Q: What surface does this antibody Fv cover on its target, an eL8/eL30/eS12/Gadd45 ribosomal domain protein from Thermotogota?

The target is: MNEKKILSYLGFARKANRIVFGKEMIRSYLRENRRKKVLIVASDTSDSIKLDWRKRCQSHGAFYVELEHTNKLNLARAVGLNNISAIGITDEGLAAEIIKLVRPGGEDNAKDQSV

The starting heavy chain (HC) and light chain (LC), each numbered sequentially, are: VH: EVQLVESGGGLVQPGGSLRLSCAASGFKFLLYKMNWVRQAPGKGLEWVGEIDPLSDPITTHYAESVKGRFTISRDDSKNSLYLQMNSLKTEDTAVYYCARFLFNYFYVGKKDANKDPWGQGTTVTVSS VL: DIVMTQTPLSLSVTPGQPASISCKSSQSLVDKYGFTHLNWVLQKPGQSPQRLIYEASYRDSGVPDRFSGSGSGTDFTLKISRVEAEDVGVYYCMQSRELPTFGQGTKLEIK

A model of the two together, with the target as the first chain:
Amino acid sequence: MNEKKILSYLGFARKANRIVFGKEMIRSYLRENRRKKVLIVASDTSDSIKLDWRKRCQSHGAFYVELEHTNKLNLARAVGLNNISAIGITDEGLAAEIIKLVRPGGEDNAKDQSV
Amino acid sequence: EVQLVESGGGLVQPGGSLRLSCAASGFKFLLYKMNWVRQAPGKGLEWVGEIDPLSDPITTHYAESVKGRFTISRDDSKNSLYLQMNSLKTEDTAVYYCARFLFNYFYVGKKDANKDPWGQGTTVTVSS
Amino acid sequence: DIVMTQTPLSLSVTPGQPASISCKSSQSLVDKYGFTHLNWVLQKPGQSPQRLIYEASYRDSGVPDRFSGSGSGTDFTLKISRVEAEDVGVYYCMQSRELPTFGQGTKLEIK
């Protein structure tokens, strides 16, 4: 829902050189043995590509975040790139913040969770 | 708003057949695994089966109690889930729910799309 | 199949008092990434089931904070800090680590 805040976190990750983009780099990132893998997918990505990314995220324990109001153009603009439909985040802290924004009950659970 | 609405329940004799439908709205149905769950009178919940569009090819799985008699299908153009029940037994008497169970790793920016909705149920009675 | 065992099967509670429901699984519900695939579902009288808790400890949207889930591995607990009249119903634990299975249910009643 708070997609402007997600885009802000992506901008920070880009400046810190903590994003991955491009089909093969994202596939490699998803295969990594780490816990807080997050893939952000633009709203106007084709259904066939969305299905492929969802399948891969499920197979590799990655969080799949599909934006509702942010298309490819605006996603690319937020990170200073062109022609981007999906972005992975290698920074565990920023990934955790995005997860808090999108999971059901997010704000209420964040109040109750000490971790 | 995410909604699931079951229909097609009724009275049927043992050995008969019945087809249940579940109409889905408020989400991109084609992207989601769907489930059937039943509840016999005065009893707890029993998972019946699933249809998983994320597997390649699309796969179905069933509880042992219904395997070989029940078939789950979907029509993504109609946002509809189906349960074909054949060779019905009195033990199949239950309220049948369709439900969407989300993966822990899957979130959509739209808040309501991340819930595990259940329909209102449709009653199947298998009796002589 | 993963067998889910709930205790107690019935619970009668004075309004305002706490309640606790235990759920045990025959296998670990933790996947290789550390996620726990345990859910709590409430079926109020005459209603369809609804999810309360997912990933063992996270409340679904709109669930009051008097509900809390805890546990990991094979032992899980749902607690209600102060039971209210609207909490009556049957509580099920459900695993989604594999093909879904439910506990037997715990019927919560008001004294």

A: It covers a strand edge and the neighboring helices and loops. HC CDR3 pairs backbones with target Tyr64 and Glu66, HC CDR1 meets the Asp47–Arg54 helix, and LC CDR2 lies around target Pro104. Residues without HC or LC are the target's. Every structure and binding outcome here is a computed prediction rather than a measurement.

Q: With the starting design as the current lead, is HC Y105K/V108H an upgrade?

A: No, it's a large predicted downgrade. HC Tyr105 lies against Gln58 and Gly61 and pairs with Tyr64's backbone; lysine only grazes Phe63. The pose shifts, and HC His108 bonds to Tyr64 and Glu66, where valine did little. The altered strand pairing may fit poorly.

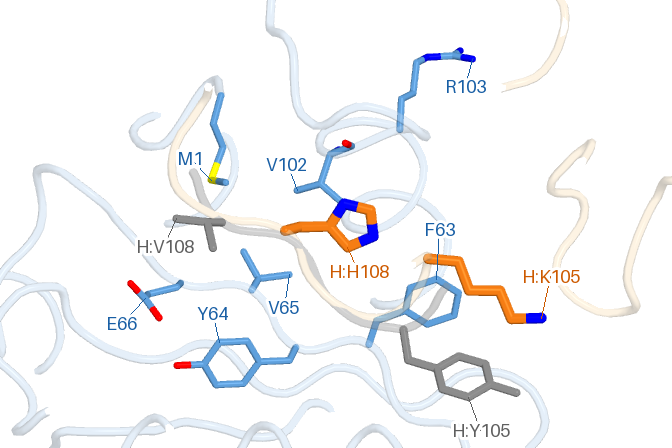
HC Y105K/V108H near target Phe63, Tyr64 and Glu66, with old side chains gray, new ones orange and target residues blue. Throughout, dashed lines are the polar contacts of just the one model drawn; the description keeps to bonds found in a majority of the models.

Q: Does HC Y32S/Y105I make the association less stable?

A: Yes, modelled stability falls. Serine loses a faint contact with Arg54, and isoleucine only brushes Phe63 and Arg103. HC Val108 now pairs with Tyr64, suggesting the loop slides along the strand.

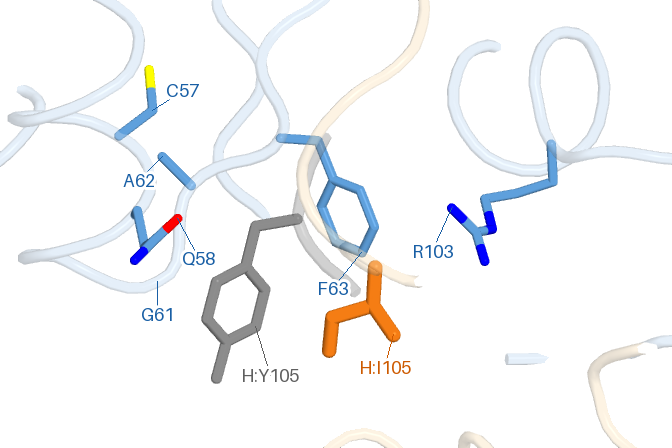
HC Y105I near target Gln58, Gly61 and Phe63.

Q: Does HC L31I with LC Y54S improve affinity?

A: No, predicted affinity drops sharply. In the current lead, HC Leu31 touches Leu51 and bonds through its backbone to Arg54, while LC Tyr54 rests on Pro104 and hydrogen-bonds its backbone. The variant has no reliable pose, so disruption at either site is only an inference.

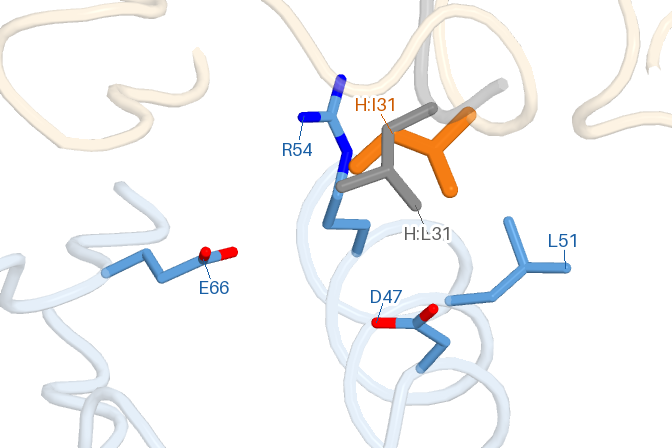
HC L31I near target Asp47, Leu51 and Arg54.

Q: Say whether HC L102Q/Y105I raises binding.

A: It doesn't; computed binding is much lower. Neither residue at HC 102 makes steady contact. Isoleucine again gives up the tyrosine's interactions as the pose moves, and LC Tyr33 loses Arg35 and His60. Glutamine may act indirectly, through loop shape.

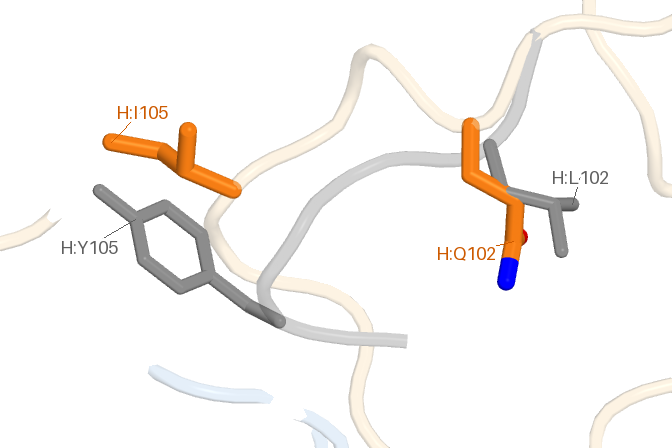
HC L102Q/Y105I, with the old binder overlaid on the new pose and no target residue near enough to draw.

Q: How does HC L31I with LC D60Q rank against the current lead?

A: Far below it in the predictions, with no dependable pose. LC Asp60 only skims Pro104 and Gly105 beforehand, so suspicion falls on the recurring HC L31I. Isoleucine branches next to the backbone and may sit badly against the helix, though that swap is never isolated.

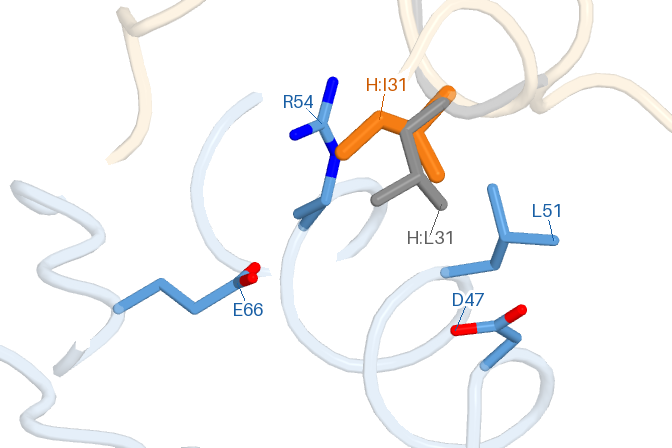
HC L31I overlaid on the earlier pose, near target Leu51 and Arg54.

Q: Is HC L30F with LC Y54M an upgrade?

A: No, it's a steep modelled downgrade. HC Leu30 lightly touches Asp47 and Leu51, where a ring might crowd, and methionine lacks the hydroxyl and flat ring that LC Tyr54 offers Pro104. The variant's placement is too uncertain to confirm either explanation.

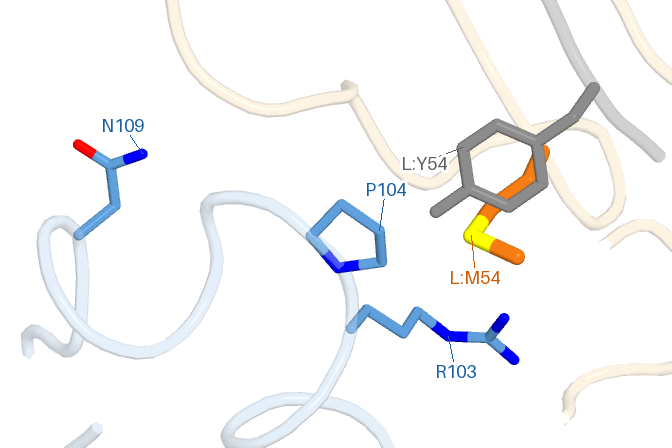
LC Y54M near target Arg103, Pro104 and Asn109.

Q: Does LC G34A/F35Y destabilize the association?

A: No, predicted stability is about the same. Alanine trades glycine's backbone bond to Arg35 for packing against it. Tyrosine keeps the aromatic contact with Phe63 and adds a bond to Lys36's backbone. These changes may cancel, and neither swap is kept.

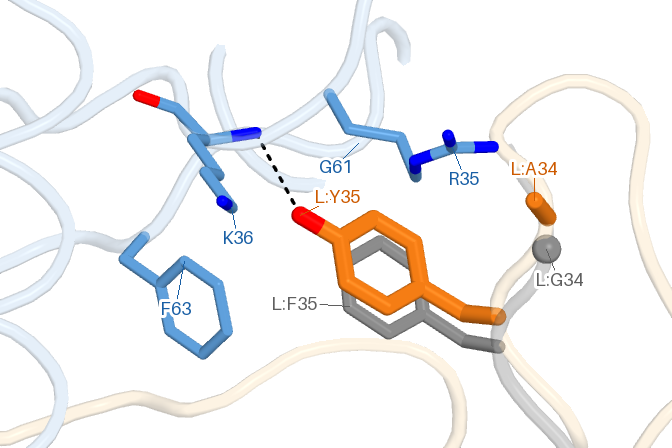
LC G34A/F35Y near target Arg35, Lys36 and Phe63.

Q: Tell me whether LC Y54F/R59K improves affinity.

A: No, expected affinity drops. Phenylalanine still covers Pro104 but has no hydroxyl to bond with its backbone. Lysine keeps the charge of LC Arg59 yet loses its Asp112 salt bridge and backbone bond to Asn109. This patch seems to need precisely placed polar groups.

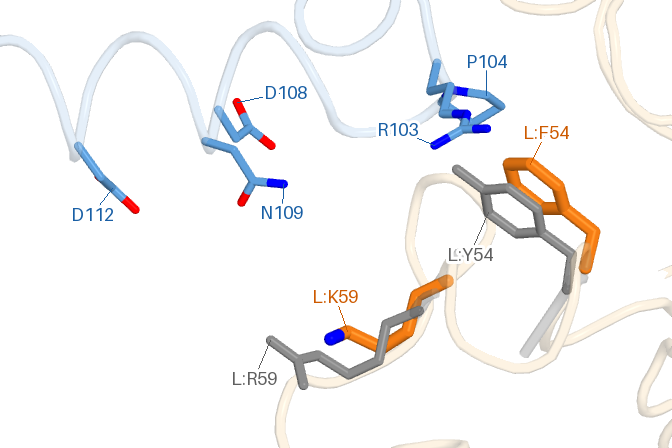
LC Y54F/R59K near target Pro104, Asn109 and Asp112.

Q: Does HC K110R with LC Y33L raise binding?

A: It doesn't; predicted binding falls greatly. Beforehand, HC Lys110 lies against Glu68, while LC Tyr33 covers His60 and Gly61. Leucine may substitute poorly for that broad ring, but without a trustworthy pose the cause stays open.

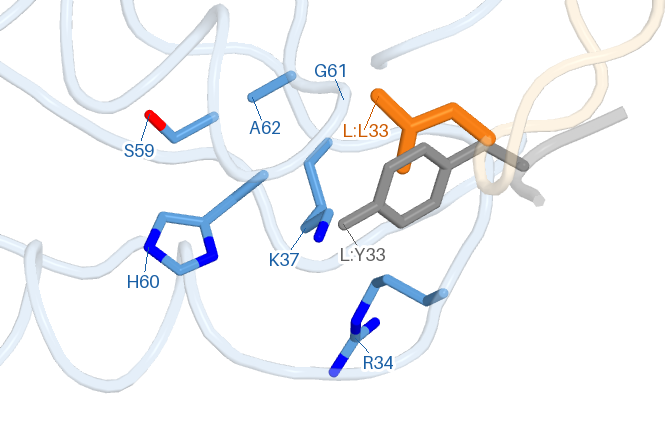
LC Y33L overlaid on the earlier pose, near target Lys37, His60 and Gly61.

Q: Where does HC Y107W/N114E rank?

A: Below the current lead in computed binding. Tryptophan keeps the tyrosine's contacts with Phe63, Val102, Arg103 and Pro104, but loses the backbone bond to Glu66. Glutamate loosens the asparagine's contact with Pro104. The larger ring may strain the strand pairing.

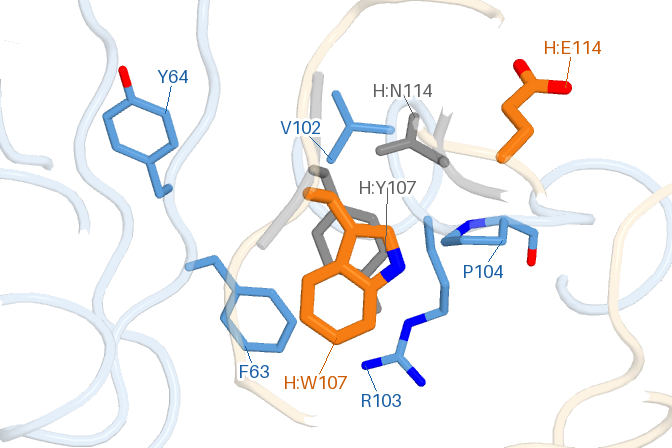
HC Y107W/N114E near target Phe63, Val102 and Pro104.

Q: Is HC Y105V/N114G an upgrade?

A: No, it's predicted to be a sideways move. Valine exchanges the tyrosine's contacts for packing against Phe63, and glycine lets go of Pro104. Neither original side chain appears indispensable. The starting design remains the current lead.

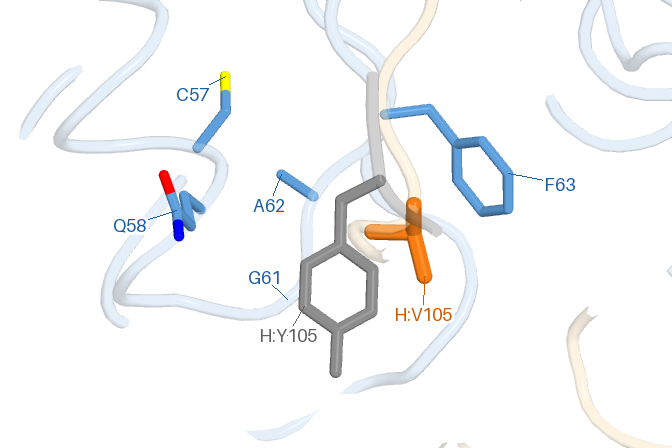
HC Y105V near target Gln58, Gly61 and Phe63.

Q: Does HC F103P/Y105I make the association less stable?

A: No, the modelled association becomes more stable, and this becomes the current lead. Proline gives up the phenylalanine's Gln58 contact, but the pose shifts and HC Asp52 and HC Leu54 engage that residue. Unlike in the earlier variants, HC Ile105 keeps the backbone bond to Tyr64. Proline restricts backbone rotation, so it may hold the loop in a shape that accommodates isoleucine.

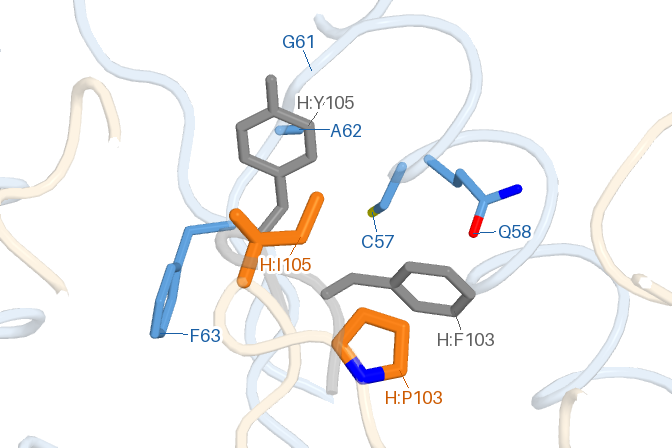
HC F103P/Y105I near target Gln58, Gly61 and Phe63.

Q: Does HC L54D with LC K32D improve affinity?

A: No, predicted affinity plunges, and no reliable pose emerges. In the current lead, HC Leu54 lies along Arg54, Lys55 and Gln58, and LC Lys32 bonds to Gly61's backbone. Despite the positive charges nearby, aspartate probably replaces neither leucine's nonpolar surface nor lysine's long-reaching hydrogen-bond donor.

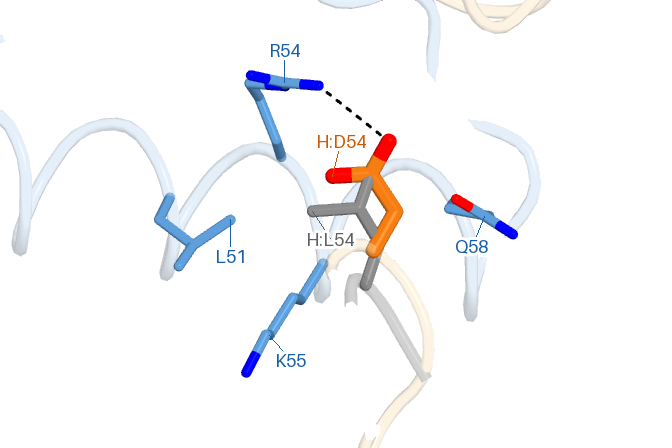
HC L54D near target Arg54, Lys55 and Gln58.

Q: Say whether HC L30M with LC F35N raises binding.

A: It does in the predictions, and both swaps join the current lead. Methionine contacts Asp47 where leucine met Leu51. Asparagine gives up most of the phenylalanine's packing with Phe63, Ile99 and Arg103, and neighboring LC contacts also go. However, HC Tyr107 regains Arg103 and Pro104, and HC Gly109 again pairs with Glu66. The smaller LC residue may let HC CDR3 settle, though neither swap can be credited alone.

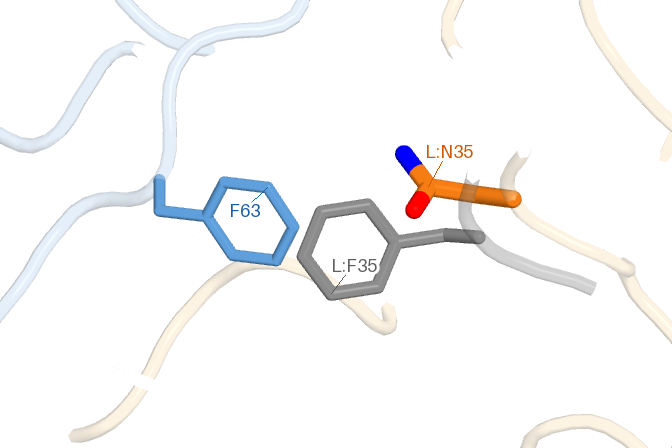
LC F35N near target Phe63, with the old binder overlaid on the new pose.

Q: How does HC L31F/Y32L rank against the current lead?

A: Far below it in modelled binding. HC Leu31 touches Asp47, Lys50, Leu51 and Arg54; phenylalanine keeps only Leu51. HC 32 loses its light Arg54 contact, and the salt bridge from HC Lys28 to Asp47 breaks. The bulky ring may push the loop off the helix.

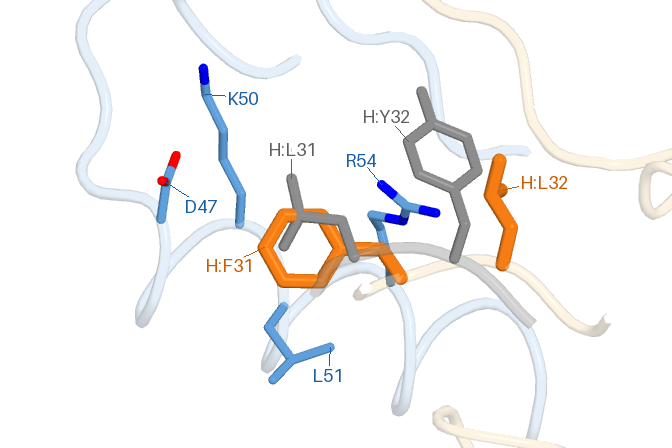
HC L31F/Y32L near target Asp47, Lys50, Leu51 and Arg54.

Q: Which design is best overall?

A: The one with HC L30M/F103P/Y105I and LC F35N. It has a confidently modelled interface and far better predicted binding than the start.

Its sequence is: VH: EVQLVESGGGLVQPGGSLRLSCAASGFKFMLYKMNWVRQAPGKGLEWVGEIDPLSDPITTHYAESVKGRFTISRDDSKNSLYLQMNSLKTEDTAVYYCARFLPNIFYVGKKDANKDPWGQGTTVTVSS VL: DIVMTQTPLSLSVTPGQPASISCKSSQSLVDKYGNTHLNWVLQKPGQSPQRLIYEASYRDSGVPDRFSGSGSGTDFTLKISRVEAEDVGVYYCMQSRELPTFGQGTKLEIK

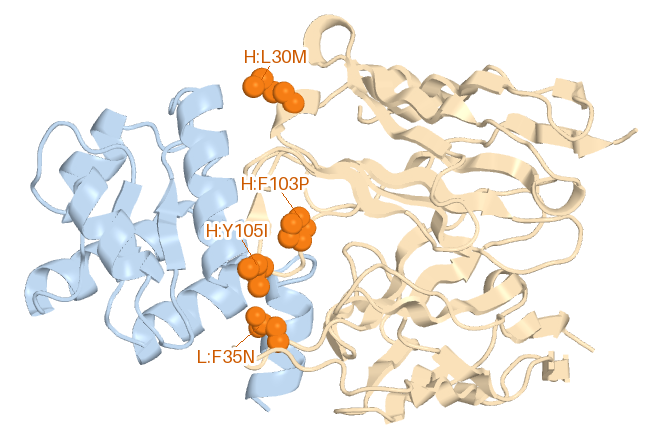
The whole final complex, with the target pale blue, the binder pale orange and side chains changed from the start as orange spheres.

Q: What does this target want from a binder?

A: The predictions favor backbone pairing with Tyr64 and Glu66 through HC Ile105, HC Tyr107 and HC Gly109, with the isoleucine accompanied by HC Pro103. On the helix, they favor nonpolar HC Leu31 and HC Leu54, with flexible HC Met30 and positive HC Lys28 at Asp47. LC Tyr33 supplies a ring at His60, LC Tyr54 a ring and hydroxyl at Pro104, and LC Arg59 a salt bridge to Asp112. LC 35 need not be aromatic.

The predictions disfavor variants with isoleucine or phenylalanine at HC 31, aspartate at HC 54, a replaced LC Tyr54, or HC CDR3 slipping along the strand. Since the swaps all come in pairs, each single-position preference remains an inference.